A nanobody against an archaeal DUF5615 protein

An aspartate sits among arginine, tyrosine and leucine side chains on a helical stretch of the target, an archaeal DUF5615 domain-containing protein. That stretch and a loop near the end of the chain form the site. All structures and binding effects here are model predictions, and experiments might show something different.

Target sequence: MEERFLLDENVPVSIIEFLRRKGFQARRVTEAAGRGVSNGHVVDLAARSGEVILTLDSDFLIPRFNQTTKVIVVDVHPRTPPVVTQLLERYLEDCLSLLKTTKVVRVTKTGPILAENQ

Starting nanobody: QVQLVESGGGSVQAGGSLRLSCAASGRTSGILRTAWFRQAPGKERENVAVIIFVGGRTYYAESVKGRFTISRDNAKNTVYLQMNSLKPEDTAVYYCAAGLVVDPENFGPESFDYWGQGTQVTVSS

A model of the two together, with the target as the first chain:
């Protein structure tokens, strides 16, 4: 299965490189639509293109931002590139499997959780 | 909002087999793992087996490896523990527990969110 990712403006470049090394297509919102794009516009872009949103912004857990597209929210502290990359190394495949039957997966330090379990 | 009901416990001679069932009801869509624990009189509750629903990964306590098998029927929201070659040391109350997080590294009781009321397994020599 080959997924395509749309990363919001504040996601580090190293995460794009990580995804591409894993064989996924990935791009940033800034590449697609420029700077300062609202979360609603990011959702619209991803929905039209069939991309999965990968974000560090927990605002995407708010229902209006995850009804029409699939979202992975990496919800950890600290949000440094090494920590985020390590979690994605461990859990990205689990997240993609969960997204076959749900719209939103939140990745915590202890692993993926479905958004309805807040 | 999640209820877990164990069944299949009972008495059996050493060397025998039992199959435990854990049926989940209520808001089950968030359950991402299920475990069996057991507690013998005077002992602490111990993890016996875990199934992680994503990928079907399974884990076993060393004391039951090769004898017990945990499995899941996705369509019925039911997890099973097949217990073969039972020993008197397996005598305990067996509990089903469900977790909302895919956590393959922590199987302590505190890491599970919902619990059944338990079913007695008695293995006589």

Numbering is sequential along each chain, not by an antibody scheme. Each candidate makes one replacement in the binder and is compared with the template, the best design so far.

1. Q: Binder Gly30, in CDR1, hydrogen-bonds through its backbone to target Asn117. Should G30L be considered a gain-of-binding variant? A: Yes, it is predicted to gain binding and becomes the template. Leu30 rests against target Leu114 and Glu116, while it and binder Leu100 lose contact with Asn117. Giving up a flexible glycine may steady the loop.

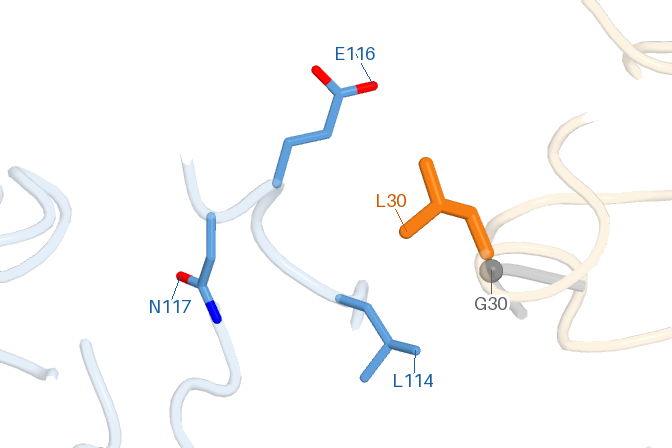
G30L beside target Leu114, Glu116 and Asn117, with the old side chain gray, the new one orange and target residues blue. The close-ups each come from a single predicted structure, whose polar contacts are dashed; the text counts only contacts that most of the models share.

2. Q: Binder Val101, in CDR3, lies against target Gly111. Is V101A a help, a hindrance or neither? A: A predicted help, and it is carried forward. Ala101 meets target Thr110 and Ile113, and binder Asp103 now reaches Thr110. The smaller side chain probably lets CDR3 settle closer to the target loop.

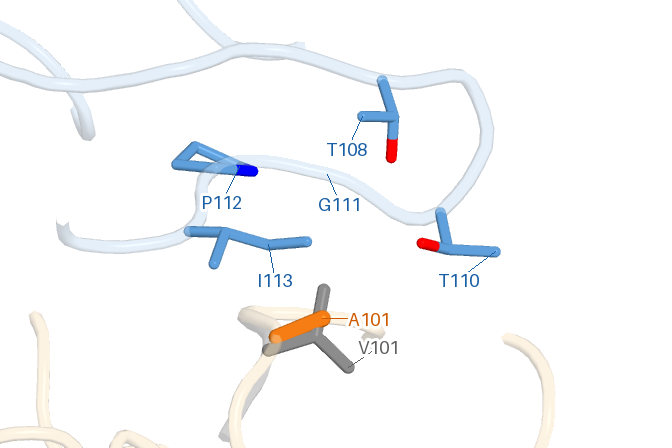
V101A with target Thr108, Thr110, Gly111, Pro112 and Ile113.

3. Q: Binder Arg57, in CDR2, forms a salt bridge with target Asp94. Would R57N compromise the binder's hold? A: Yes, severely in the prediction, so the template stays. Asn57 finds no lasting contact, probably because it is too short and lacks the charge to pair with the aspartate.

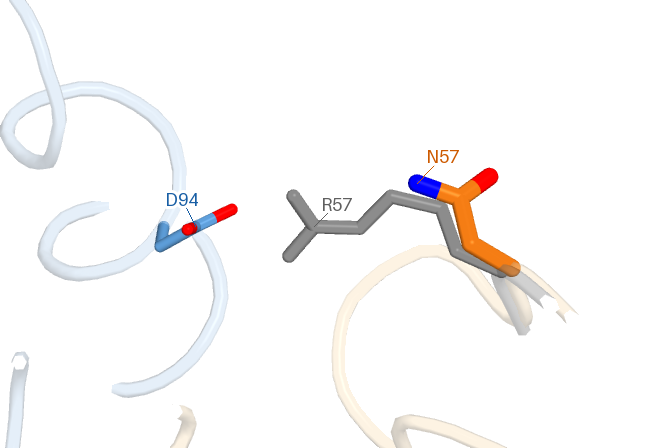
R57N with target Asp94.

4. Q: Binder Val54, in CDR2, sits against target Asp94 and Leu98. Does V54F weaken the interaction? A: Yes, the modelled interaction is much weaker, and Val54 is kept. The candidate cannot be placed reliably on the target, which suggests too little room for a ring against the helix.

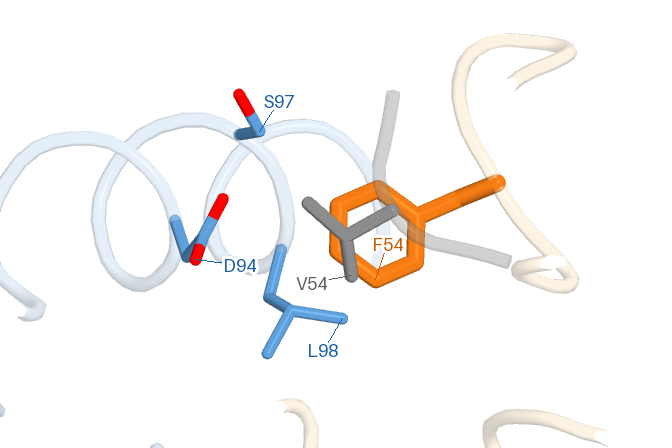
V54F with target Asp94, Ser97 and Leu98.

5. Q: Binder Asp103, in CDR3, touches target Thr110. Is binding increased, decreased or unchanged by D103H? A: Decreased, by prediction, and the template stands. His103 still touches Thr110 and adds a hydrogen bond between their backbones, so the contacts do not explain the loss.

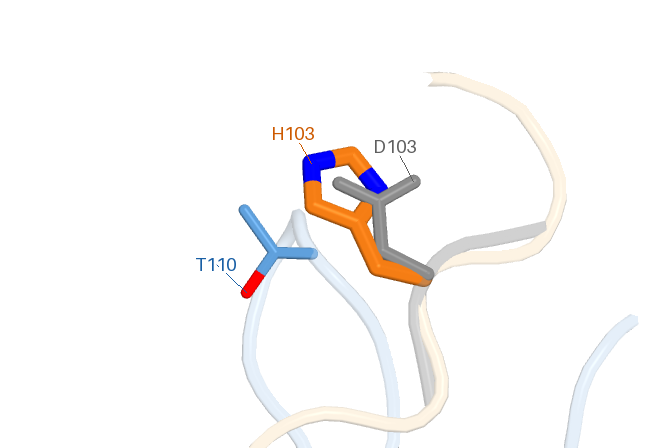
D103H with target Thr110.

6. Q: Binder Leu32, in CDR1, nestles against target Leu98 and Leu114. Does L32R count as a gain-of-binding variant? A: No, it is predicted to lose a great deal and is dropped. No dependable binding arrangement emerges. A long, charged side chain probably fits poorly between the two leucines.

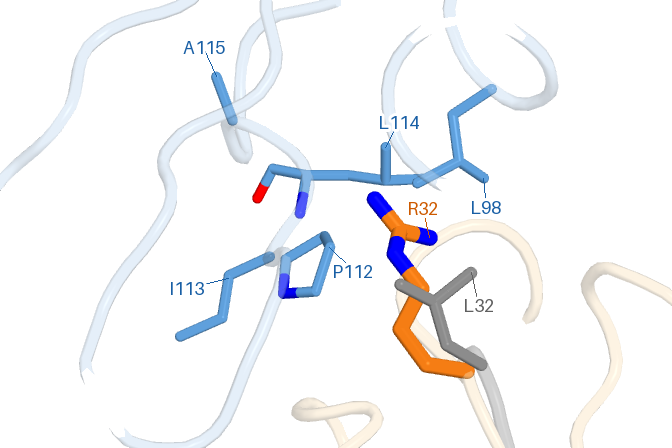
L32R laid onto the template's pose, with target Leu98, Pro112, Ile113, Leu114 and Ala115.

7. Q: What is the verdict on R57P, which replaces the binder arginine paired with target Asp94? A: A major hindrance in the model, so Arg57 remains. The binder's position becomes uncertain. Like asparagine, proline cannot make the salt bridge, and it may also distort CDR2.

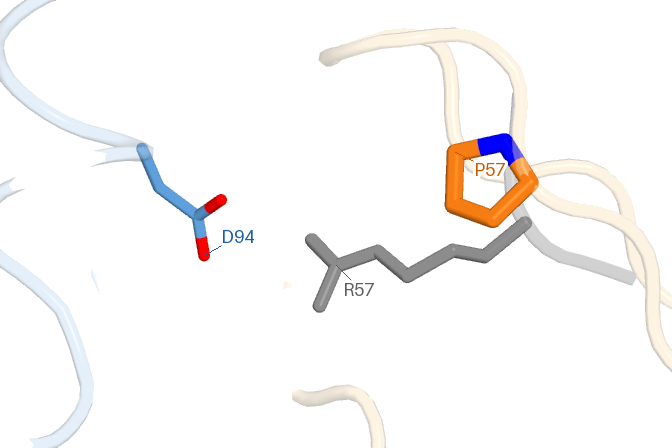
R57P with target Asp94.

8. Q: Binder Pro104, in CDR3, leans on target Tyr91. Is P104F likely to compromise the hold? A: Yes, the computed hold is far poorer, and the candidate is set aside. Phe104 keeps no consistent contact with the target. Aromatic rings can stack, but this one may be too bulky to fit beside the tyrosine.

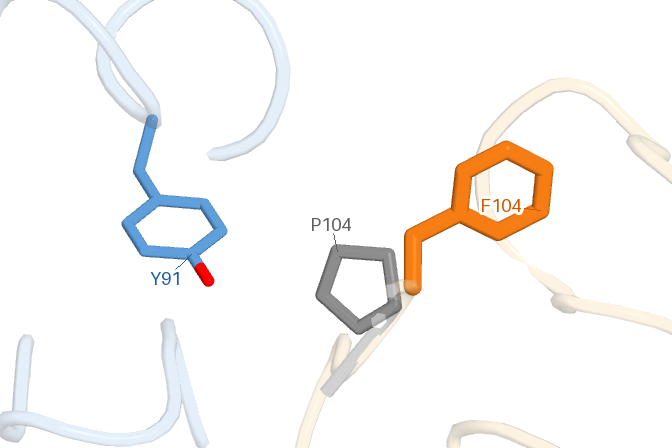
P104F with target Tyr91.

9. Q: Does P104T, replacing the same binder proline against target Tyr91, weaken the interaction? A: No, the interaction is predicted to tighten, and this becomes the template. The Thr104 backbone hydrogen-bonds to Tyr91, and binder Val102 gains contact with target Tyr91 and Asp94. Threonine has the backbone NH that proline lacks and, unlike phenylalanine, may be small enough to put it to use.

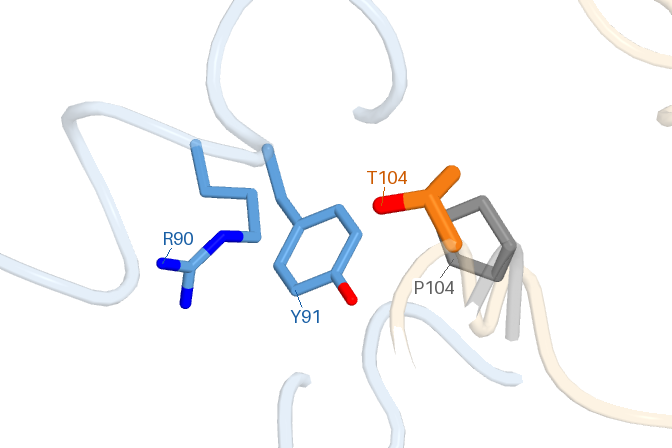
P104T with target Arg90 and Tyr91.

10. Q: Binder Leu30 now rests on target Leu114. Does L30S increase binding, decrease it or leave it unchanged? A: Predicted binding is about unchanged, and Leu30 stays. Ser30 only grazes target Asn117. The earlier gain here may therefore owe more to removing glycine than to leucine's packing.

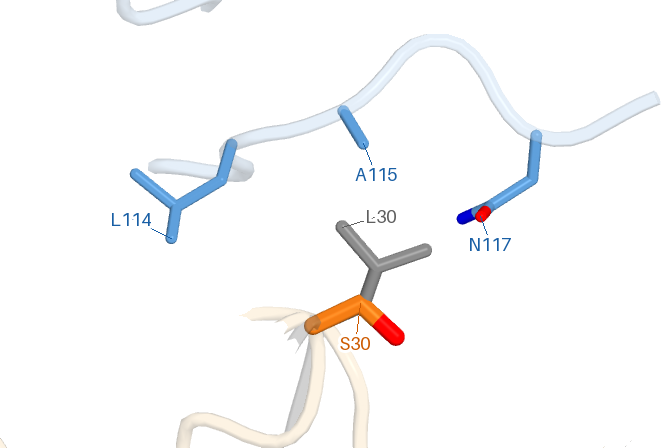
L30S with target Leu114, Ala115 and Asn117.

11. Q: Should L32W, replacing the binder leucine that meets target Leu98 and Leu114, be considered a gain of binding? A: No, the model shows a heavy loss, and the template is retained. The complex has no trustworthy geometry. Tryptophan is hydrophobic but probably far too large for the space.

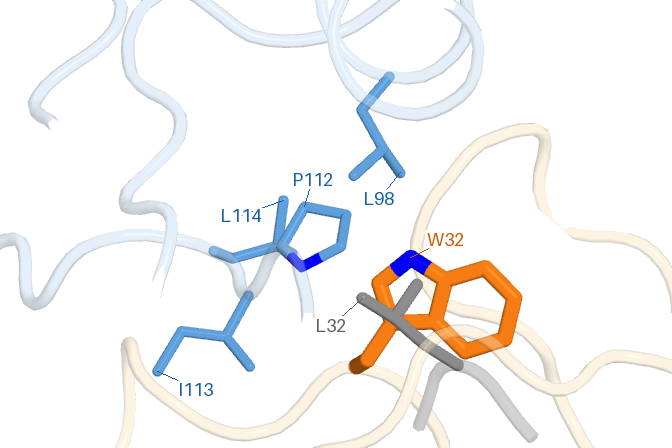
L32W with target Leu98, Pro112, Ile113 and Leu114.

12. Q: Is L32F, at that same contact with target Leu98 and Leu114, a help, a hindrance or neither? A: A large predicted hindrance, so it is not kept. Again the binder cannot be positioned with confidence. Even a single flat ring seems to be the wrong shape.

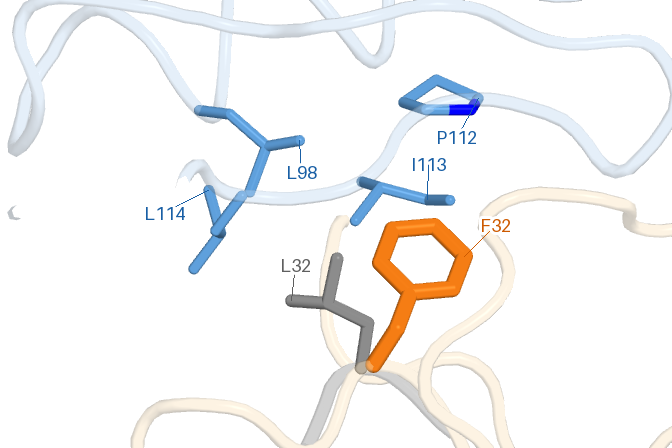
L32F laid onto the template's pose, with target Leu98, Pro112, Ile113 and Leu114.

13. Q: In the current template, binder Asp103 touches target Thr110, and their backbones share a hydrogen bond. Would D103N compromise the hold? A: Unlikely; the modelled hold stays about the same, and Asp103 is retained. Asn103 keeps the contact without the hydrogen bond. Since histidine fares worse, an aspartate-like size may matter more here than charge.

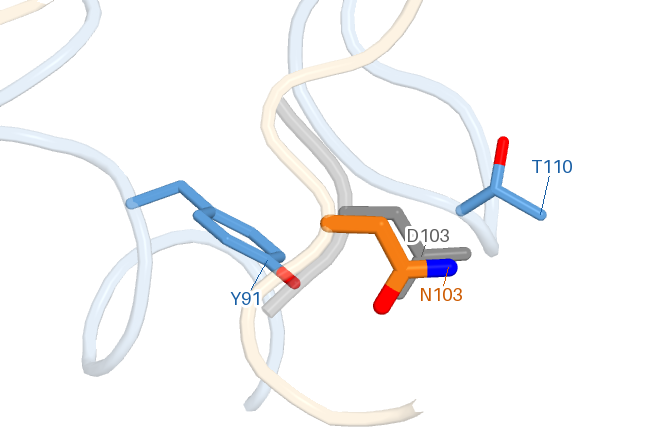
D103N with target Tyr91 and Thr110.

14. Q: Does L32I, swapping the binder leucine against target Leu98 and Leu114 for its isomer, weaken the interaction? A: Yes, greatly in the prediction, and Leu32 stays. Ile32 touches both leucines and also target Ile113, so the contacts alone do not account for the drop. Branching next to the backbone may spoil the fit or the shape of CDR1.

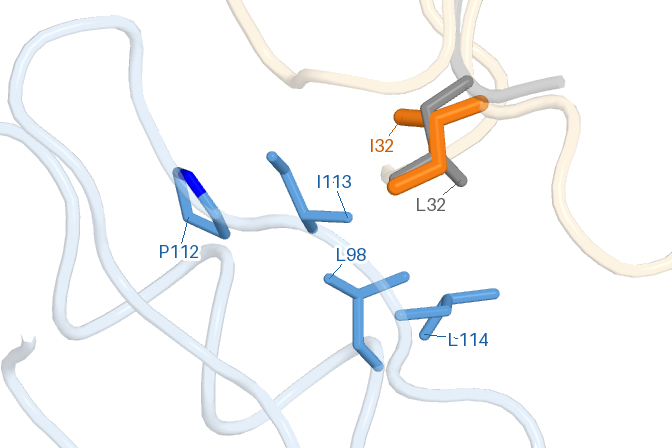
L32I with target Leu98, Pro112, Ile113 and Leu114.

15. Q: Binder Leu100, in CDR3, only brushes target Pro112 and Ile113. Is binding increased, decreased or unchanged by L100K? A: Essentially unchanged in the model, and the template stands. Lys100 settles against Ile113 while binder Ala101 loses that contact, so the two changes may cancel.

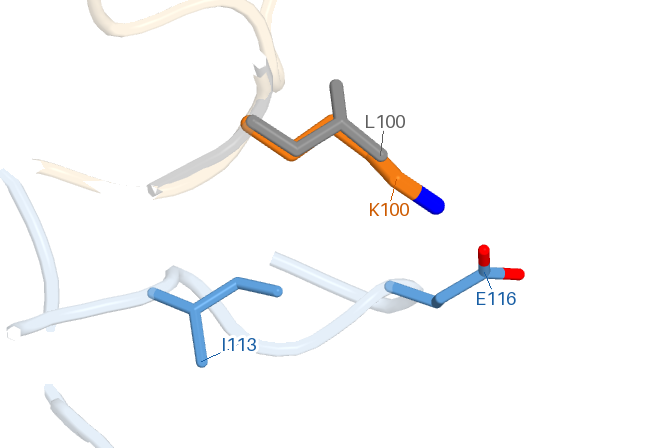
L100K with target Ile113 and Glu116.

16. Q: Binder Val102, in CDR3, contacts target Tyr91, Asp94 and Pro112, and hydrogen-bonds backbone to backbone with Pro112. Is V102H a gain-of-binding variant? A: No, a steep loss is predicted, and Val102 is kept. No reliable docking is found. A larger, polar ring probably cannot fit where the target's helix and loop meet.

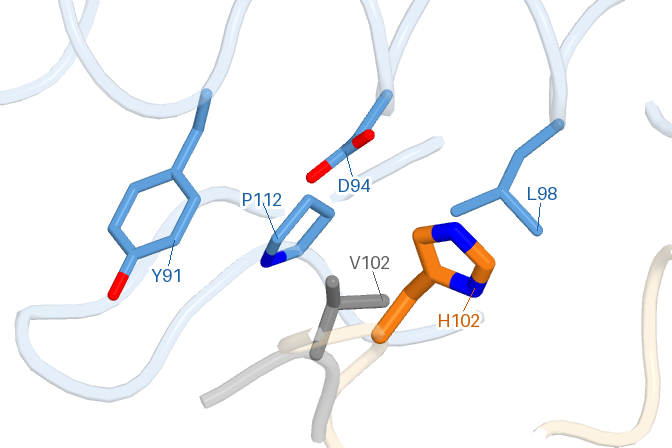
V102H with target Tyr91, Asp94, Leu98 and Pro112.

17. Q: Binder Ala101 lies against target Thr110 and Ile113. What is the verdict on A101I? A: A strong hindrance by prediction, leaving the template in place. Ile101 adds contact with target Gly111, but binder Leu30 loses target Leu114 and binder Asp103 no longer packs against Thr110. Alanine beats both valine and isoleucine, suggesting that bulk here props the two proteins apart.

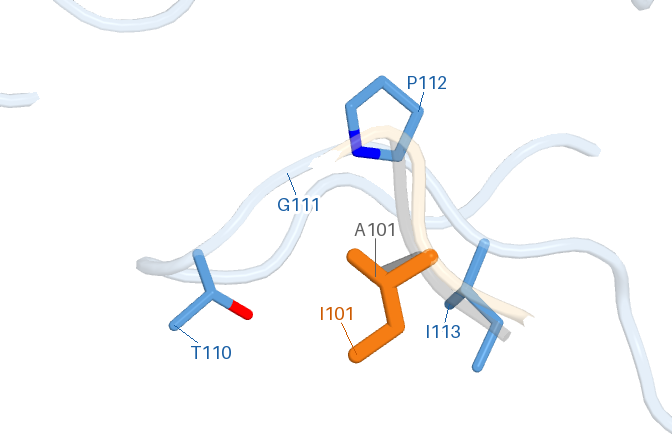
A101I with target Thr110, Gly111, Pro112 and Ile113.

The best design overall is candidate 9, which carries G30L/V101A/P104T. It is predicted to bind far better than the starting nanobody, with a confidently modelled interface.

Final sequence: QVQLVESGGGSVQAGGSLRLSCAASGRTSLILRTAWFRQAPGKERENVAVIIFVGGRTYYAESVKGRFTISRDNAKNTVYLQMNSLKPEDTAVYYCAAGLAVDTENFGPESFDYWGQGTQVTVSS

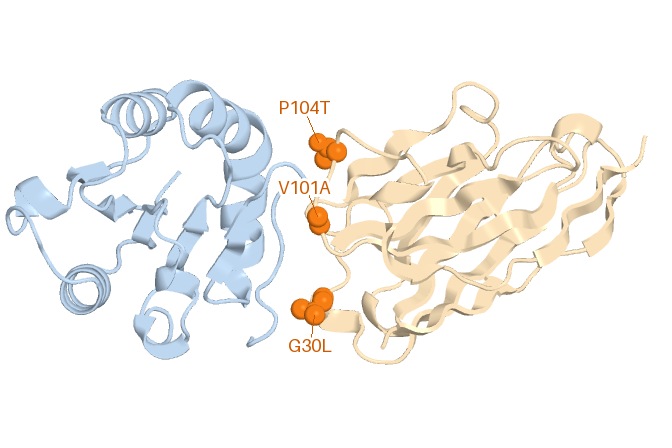
The final complex, with the target pale blue, the binder pale orange and side chains that differ from the start as orange spheres.

What does this target want from a binder? Along its helix, the predictions favor binder Arg57 to pair with target Asp94, and a compact valine at binder position 54 against Asp94 and Leu98. They favor leucine specifically at binder position 32, bridging target Leu98 and Leu114.

In CDR3, they favor a tiny side chain at 101 against the target loop, valine at 102 between helix and loop, aspartate or asparagine at 103, and threonine at 104 with its backbone bonded to target Tyr91. Binder Glu105 forms a salt bridge with target Arg90, and binder Arg27 hydrogen-bonds to the backbone of target Glu116, though neither is tested by replacement. The binder's edge is more forgiving, accepting leucine or serine at 30 and leucine or lysine at 100.

The predictions argue against removing Arg57, altering Leu32, enlarging Ala101, or placing aromatic rings at binder positions 54, 102, 103 and 104. Where this target is touched most closely, it appears to favor a snug fit over extra bulk.